Client: The target is the CobW C-terminal domain-containing protein from Paracoccus methylarcula.
Target sequence: MPVPARGHVPTPAPHGQFASLLLTPDGLVDAEGLAQALAGDPDITRAKGFVPTRTGLALLHVVGHRNSVEAATGDHPVGVVCIGLKGRLDPARLNRAMSDAEAAVRPVS
Starting binder, a minibinder of 82 residues: MEYAYADFHFEFFGGDIIGAAQFYDKNDNELLTVSSDADKGLEVDYVKIEDPNLSKKKAKKLIKIAKKAIKKEYKKRLKKKQ
Every structure and every statement about binding here is a model's output; nothing has been measured. Each candidate is compared with the incumbent, the best design so far, which for now is the starting binder. What happens with Y3->R in the first loop, plus D16->G and Q22->I on strand 2?

Consultant: Predicted binding is unchanged, so the incumbent stays. The binder's Y3 packs on target A5, and D16 forms a salt bridge with target K48; R3 and G16 make no steady contact. Q22 lies against the target's F18, and I22 stays there while also reaching L85. Perhaps the added nonpolar contact offsets the lost charge pair, though the three changes can't be separated.

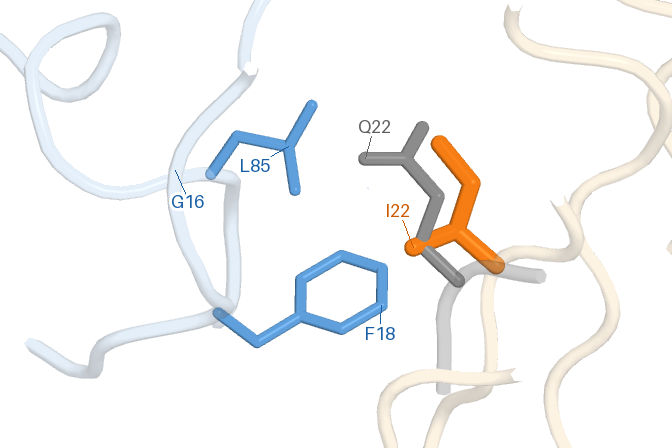
Close-up of Q22->I with target residues G16, F18 and L85; the old side chain is gray, the new one orange and the target blue. Here and below, any dashes link polar atoms that lie close in one sampled model; the description keeps to bonds found in a majority of the models.

Client: What about E30->P in a loop, S35->A on strand 3 and I49->E on strand 4?

Consultant: This candidate ranks level with the incumbent, which is kept. Positions 30 and 49 don't steadily touch the target before or after. S35 hydrogen-bonds to target R46 through both its backbone and its side chain, whereas A35 only grazes T45 and R46. Meanwhile the binder's D37 picks up a salt bridge with R46, and that new charge pairing may make up for the loss.

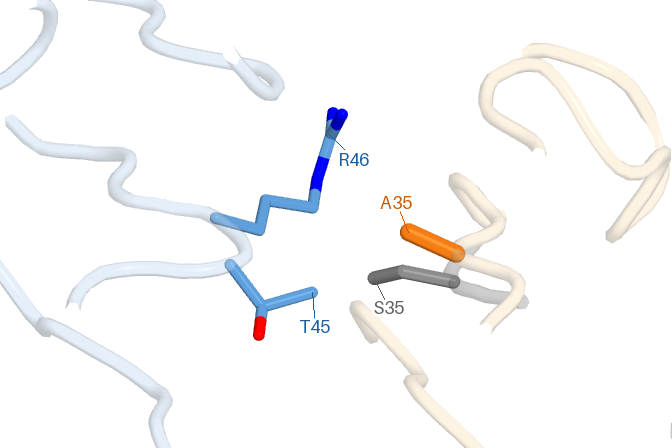
Close-up of S35->A beside target residues T45 and R46.

Client: And A4->G on strand 1 with I18->M on strand 2?

Consultant: By the model, it is neither more nor less likely to bind, and neither change is carried forward. A4 shares a backbone-to-backbone hydrogen bond with target A5, which G4 loses. I18 packs on target R46, K48 and I83; M18 keeps all three and adds V81. The binder's T33 also comes to rest on F18. Methionine is nonpolar like isoleucine, which probably explains why it fits the same place.

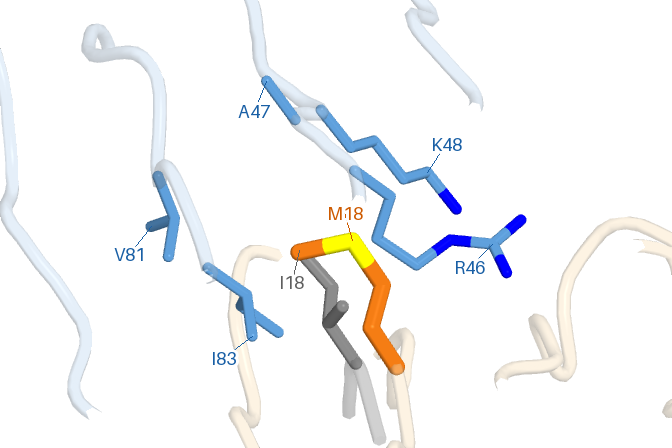
Close-up of I18->M with target residues R46, A47, K48, V81 and I83.

Client: Try serine at two tyrosines: Y5->S on strand 1 and Y24->S on strand 2.

Consultant: Predicted binding holds steady, and the incumbent remains. Y5 packs on target P14, while Y24 has only a glancing touch on H15 and G16. Neither serine makes a steady contact, though the binder's D28 now packs on H15. The inference is that these two rings contribute little to the prediction.

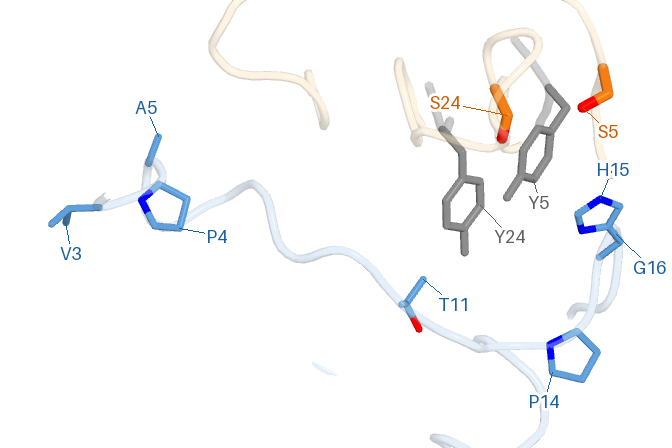
Close-up of Y5->S and Y24->S with target residues V3, P4, A5, T11, P14, H15 and G16.

Client: Now E11->S on strand 1, Y24->N on strand 2 and D39->Y in a loop.

Consultant: That one ranks lower, so the incumbent stands. E11 hydrogen-bonds to target S20 and packs on S20 and V81, and D39 forms a salt bridge with K48. The model finds no arrangement of the new complex that it trusts, so the replacement contacts can't be read. Losing the negative charge opposite K48 is a plausible contributor, but E11 changed at the same time.

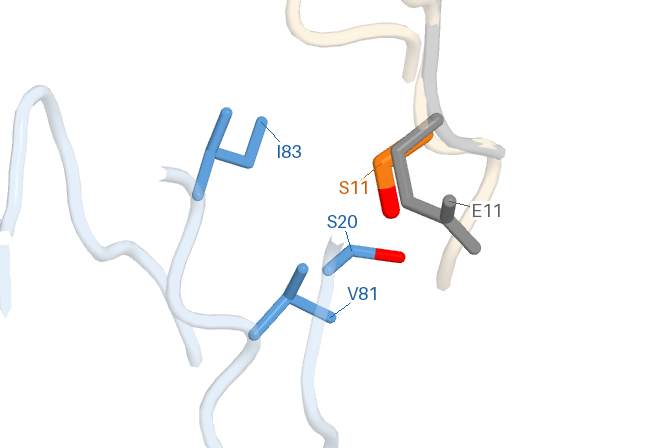
Close-up of E11->S with target residues S20, V81 and I83.

Client: How does Y3->Q in the first loop do, together with E73->R on the helix?

Consultant: It is less likely to bind, by the model, and the incumbent is unchanged. Y3 packs on target A5, and E73 only brushes V3. No reliable pose comes back for the pair. The old contacts don't explain the drop: Y3->R also gave up the A5 contact, in a candidate that held level.

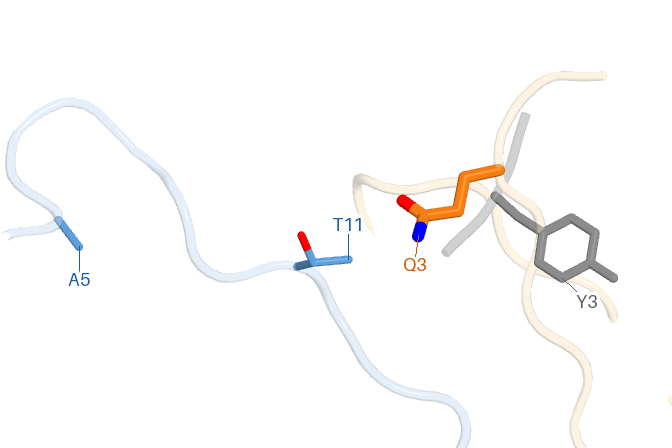
Close-up of Y3->Q with target residues A5 and T11.

Client: Consider Y5->W and D7->T on strand 1, with A20->M on strand 2.

Consultant: The prediction comes out even, so none of the three is kept. W5 trades Y5's contact with target P14 for V3, P4, P10 and T11, plus a hydrogen bond to T11. D7's side chain hydrogen-bonds to the backbone of target M1 and F18 and packs on Q17; T7 has only P2. M20 keeps A20's contact with F18 and extends to T45, R46 and I83. Elsewhere, the binder's H9 loses I83, while E11 swaps S20 for I83. Gains and losses may simply cancel.

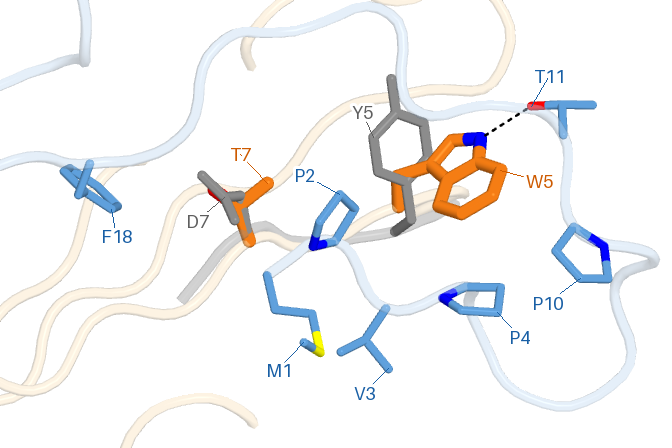
Close-up of Y5->W and D7->T with target residues M1, P2, V3, P4, P10, T11 and F18.

Client: Next, F13->V on strand 1, A20->W on strand 2 and D45->N on strand 4.

Consultant: This candidate ranks far lower, and the incumbent stays. F13 packs on target L22, P77, G79 and V81; A20 packs on F18; D45 forms a salt bridge with R46, and its backbone hydrogen-bonds to R66. With all three replaced, the model no longer settles on a dependable pose. Valine is much smaller than phenylalanine and may leave that nonpolar patch poorly covered, but the other two changes could matter as much.

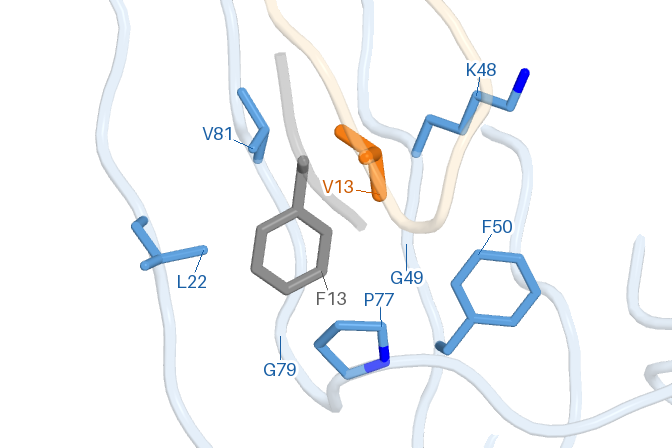
Close-up of F13->V with target residues L22, K48, G49, F50, P77, G79 and V81.

Client: What do M1->Q at the start of the chain, Y24->W on strand 2 and D45->L on strand 4 do?

Consultant: Predicted binding is reduced, and the incumbent is kept. M1 packs on target H8, Y24 grazes H15 and G16, and D45 pairs its charge with R46. The new interface is too uncertain to describe. Leucine can't supply the negative charge that faces R46, which is a reasonable suspicion rather than an isolated cause.

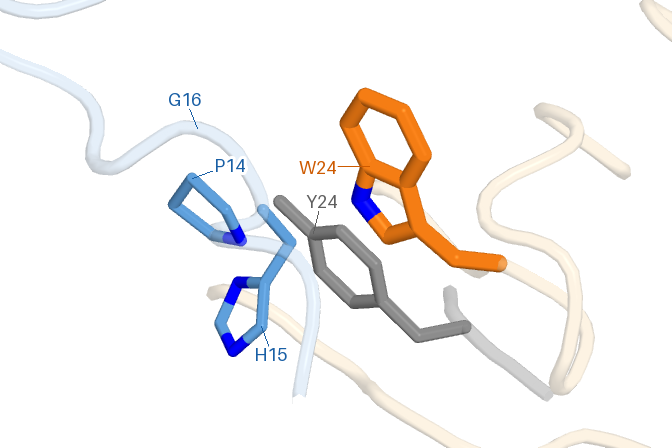
Close-up of Y24->W with target residues P14, H15 and G16.

Client: And A6->M on strand 1 with D37->Y on strand 3?

Consultant: It ranks lower, leaving the incumbent in place. A6 shares a backbone-to-backbone hydrogen bond with target V3, while D37 has a salt bridge with K48 and a hydrogen bond to H61. Again there is no trustworthy pose to compare. Both substitutions bring in a larger side chain, and the added bulk may be hard to accommodate.

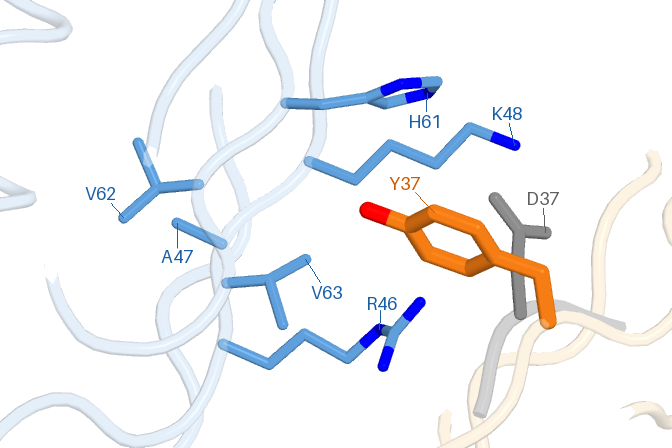
Close-up of D37->Y with target residues R46, A47, K48, H61, V62 and V63.

Client: Take A20->V on strand 2, D37->T on strand 3 and Y46->I on strand 4.

Consultant: Predicted binding is greatly improved, and this candidate becomes the incumbent, so V20, T37 and I46 all carry forward. V20 keeps A20's contact with target F18 and adds R46 and I83. T37 gives up D37's salt bridge with K48 and only lightly touches R46 and H61. Y46 had packed on T45, V63 and G64; I46 instead has a backbone hydrogen bond to R66.

Around them, the binder's I18 gains V81 but loses R46, K40 packs on H61, and V47 packs on T45. D7 loses its contacts with Q17 and the backbone of F18. A larger nonpolar side chain at 20 plausibly suits F18 and I83, but this candidate alone can't say which change matters.

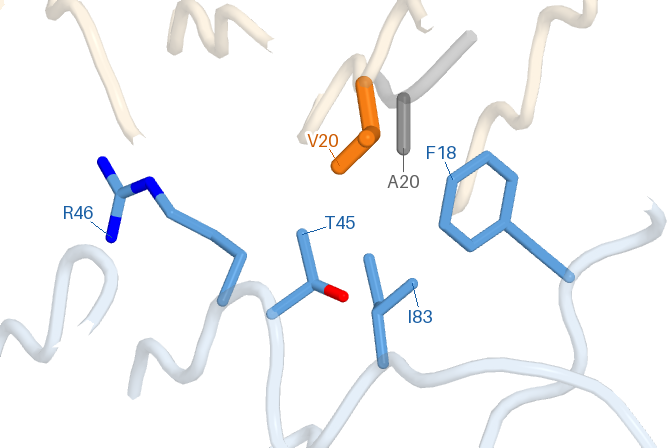
Close-up of A20->V with target residues F18, T45, R46 and I83.

Client: On that new incumbent, what about E11->H on strand 1, Q22->L on strand 2 and T37->D on strand 3, which restores the starting residue?

Consultant: This one is less likely to bind, by the model, so the incumbent stays. H11 keeps E11's hydrogen bond to target S20 and its packing on S20 and V81, but loses I83. L22 remains on F18, and D37 forms salt bridges with R46 and K48. The pose shifts, H9 gains a hydrogen bond to S20, and I18 loses V81. The contacts are mixed and don't single out a cause.

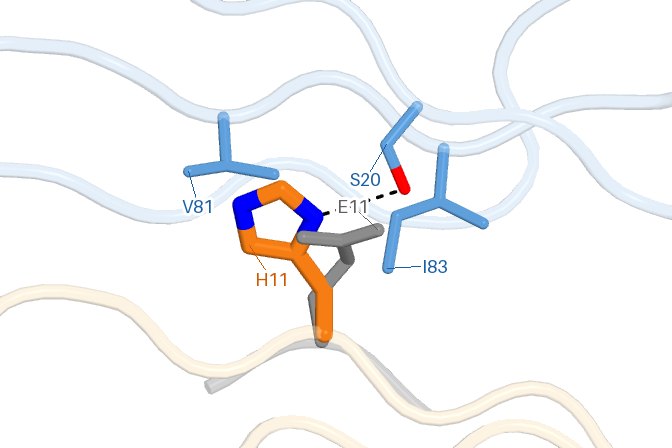
Close-up of E11->H with target residues S20, V81 and I83.

Client: Then T37->D again, this time with I17->L on strand 2 and V34->T on strand 3.

Consultant: Predicted binding is unchanged, and the incumbent keeps T37. Positions 17 and 34 make no steady target contact in either version. D37 again pairs with target R46 and K48. The pose moves: D16 packs on K48, V20 reaches T45, and K40 hydrogen-bonds to H61, while I18 loses V81. Extra charge pairing at 37 apparently doesn't lift the prediction by itself.

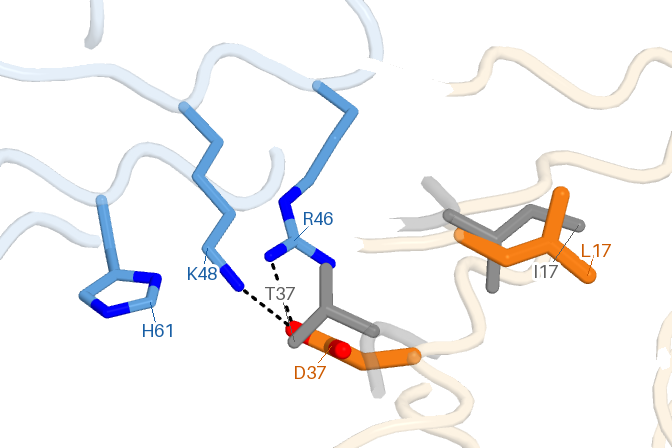
Close-up of T37->D and I17->L with target residues R46, K48 and H61.

Client: Suppose V20->A on strand 2 and T37->D on strand 3 both restore starting residues, leaving I46 in place.

Consultant: The candidate ranks far lower, so V20 and T37 stay. A20 keeps target F18 but loses V20's contacts with R46 and I83. D37 packs on R46 and forms salt bridges with R46 and K48. The binder's A4 gains H8, and D7 recovers Q17 and the backbone of F18, yet I18 loses V81 and S35 loses its hydrogen bond to R46.

This is the starting binder plus Y46->I, so I46 alone doesn't hold the earlier gain. As T37->D sat in a candidate that ranked level, the smaller, nonpolar-poor A20 is the likelier weakness, though that comparison also included two other changes.

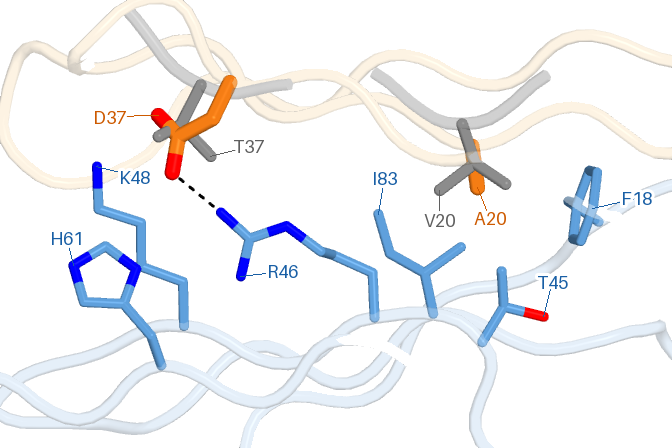
Close-up of V20->A and T37->D with target residues F18, T45, R46, K48, H61 and I83.

Client: How about larger aromatics on strand 1, A6->F and F8->W?

Consultant: Predicted binding is much reduced, and the incumbent remains. In the incumbent neither A6 nor F8 has a steady target contact. F6 gains packing on target R6 and G7, W8 gains nothing lasting, and V20 additionally meets T45. The contacts, if anything, increase, so they don't explain the fall.

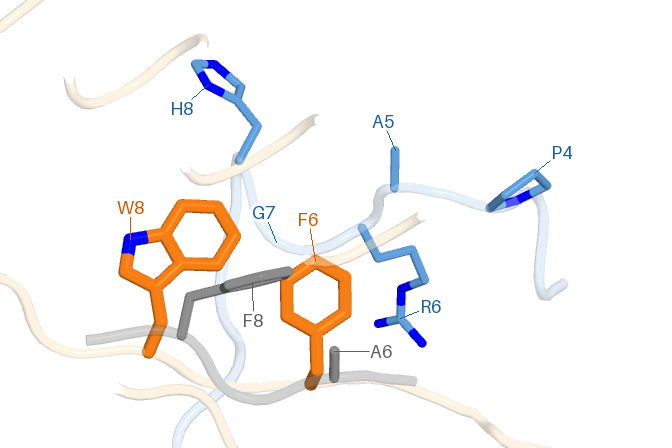
Close-up of A6->F and F8->W with target residues P4, A5, R6, G7 and H8.

Client: And the loop pair D39->L and K40->T?

Consultant: It ranks lower, so neither is adopted. D39 forms a salt bridge with target K48, and L39 makes no steady contact. K40 packs on H61, whereas T40 just grazes K48. V20's added contact with T45 doesn't compensate. Leucine has no charge to offer K48, which probably hurts, although the K40 contact is lost too.

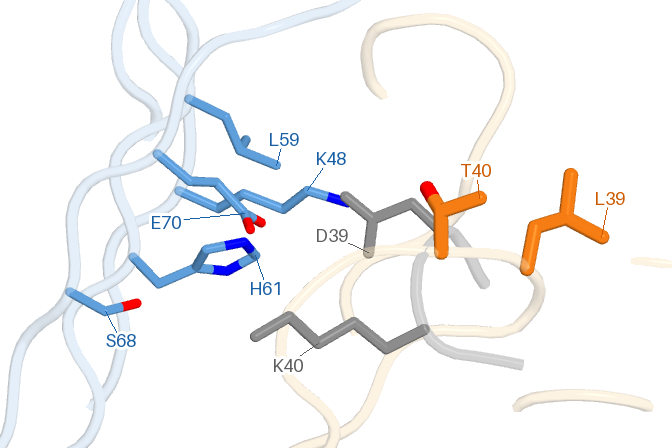
Close-up of K40->T and D39->L with target residues K48, L59, H61, S68 and E70.

Client: What about Y24->L on strand 2, S35->R on strand 3 and D45->Y on strand 4?

Consultant: By the model, this is far less likely to bind, and the incumbent is retained. S35 hydrogen-bonds to target R46 and packs on it; D45 forms a salt bridge with R46 and packs on V63. Y24 barely meets G16. No confident complex emerges. Near R46, the candidate adds a positive charge and removes a negative one, so repulsion is a fair inference.

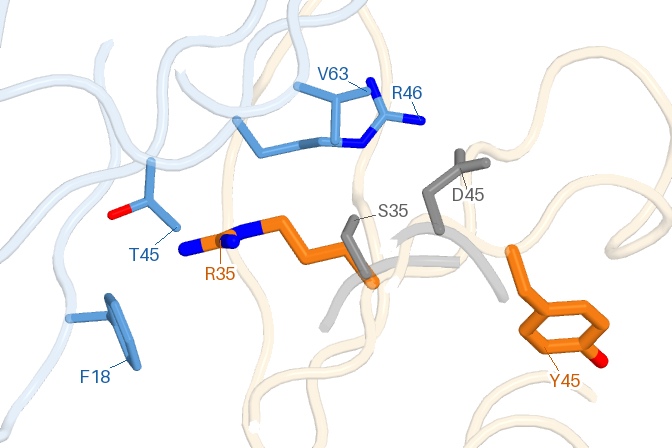
Close-up of S35->R and D45->Y with target residues F18, T45, R46 and V63, the variant laid onto the earlier design's pose.

Client: Now E2->K in the first loop with Q22->L on strand 2.

Consultant: This candidate ranks higher and becomes the incumbent, carrying K2 and L22 forward. Position 2 has no steady target contact with either residue. Q22 and L22 both pack on target F18, but the overall pose shifts. Leucine's nonpolar side chain may suit F18 better than glutamine's polar one; a contribution from K2 can't be excluded.

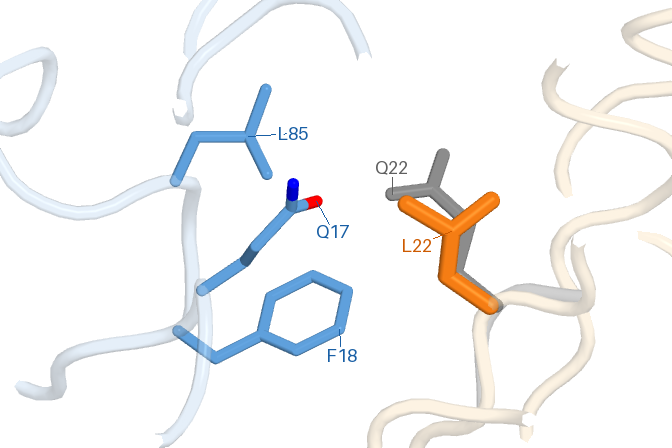
Close-up of Q22->L with target residues Q17, F18 and L85.

Client: Which design is best overall, and what is its sequence?

Consultant: That last candidate is. It ranks far above the starting binder and differs from it by E2->K, A20->V, Q22->L, D37->T and Y46->I.
Final binder: MKYAYADFHFEFFGGDIIGVALFYDKNDNELLTVSSTADKGLEVDIVKIEDPNLSKKKAKKLIKIAKKAIKKEYKKRLKKKQ

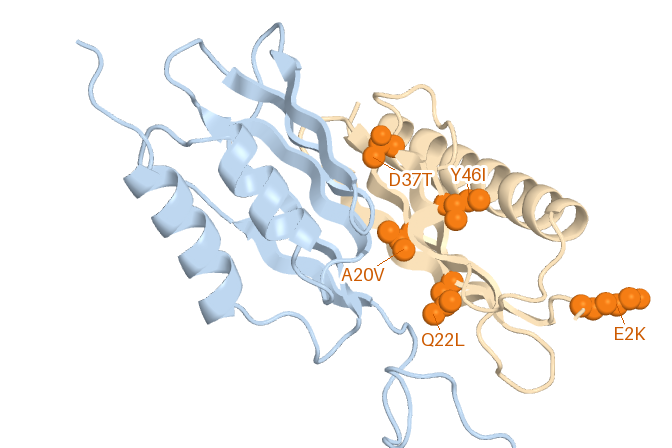
The whole final complex, with the target pale blue, the binder pale orange, and the side chains that differ from the start as orange spheres.

Client: So what does this target want from a binder?

Consultant: The predictions favor a nonpolar face on strands 1 and 2. F13 covers target L22, P77, G79 and V81; its one replacement, valine, came in a candidate that fell far. I18 packs on K48, V81 and I83, and methionine seems tolerable there. At 20, valine against F18 and I83 has the best support: alanine looks too small, methionine only held level in a mixed set, and tryptophan appeared in a poor one. At 22, leucine is favored against F18, with some doubt, since it also appeared in a lower-ranked set.

Around that face, the target's R46 and K48 favor acids in particular places. Keep D39 for K48 and D45 near R46, since every candidate replacing either ranked lower, always alongside other changes. An acid at 37 isn't required: threonine serves in the best design, while tyrosine came with a drop. D16 also pairs with K48, but a candidate without it held level.

Keep E11 by S20, as serine and histidine both came in lower-ranked sets. At 35, small serine or alanine is acceptable, but avoid arginine facing R46. Avoid bulk at 6, where methionine and phenylalanine both accompanied losses. Position 5 is more forgiving. I46 belongs to the best design, but didn't sustain the gain without V20 and T37.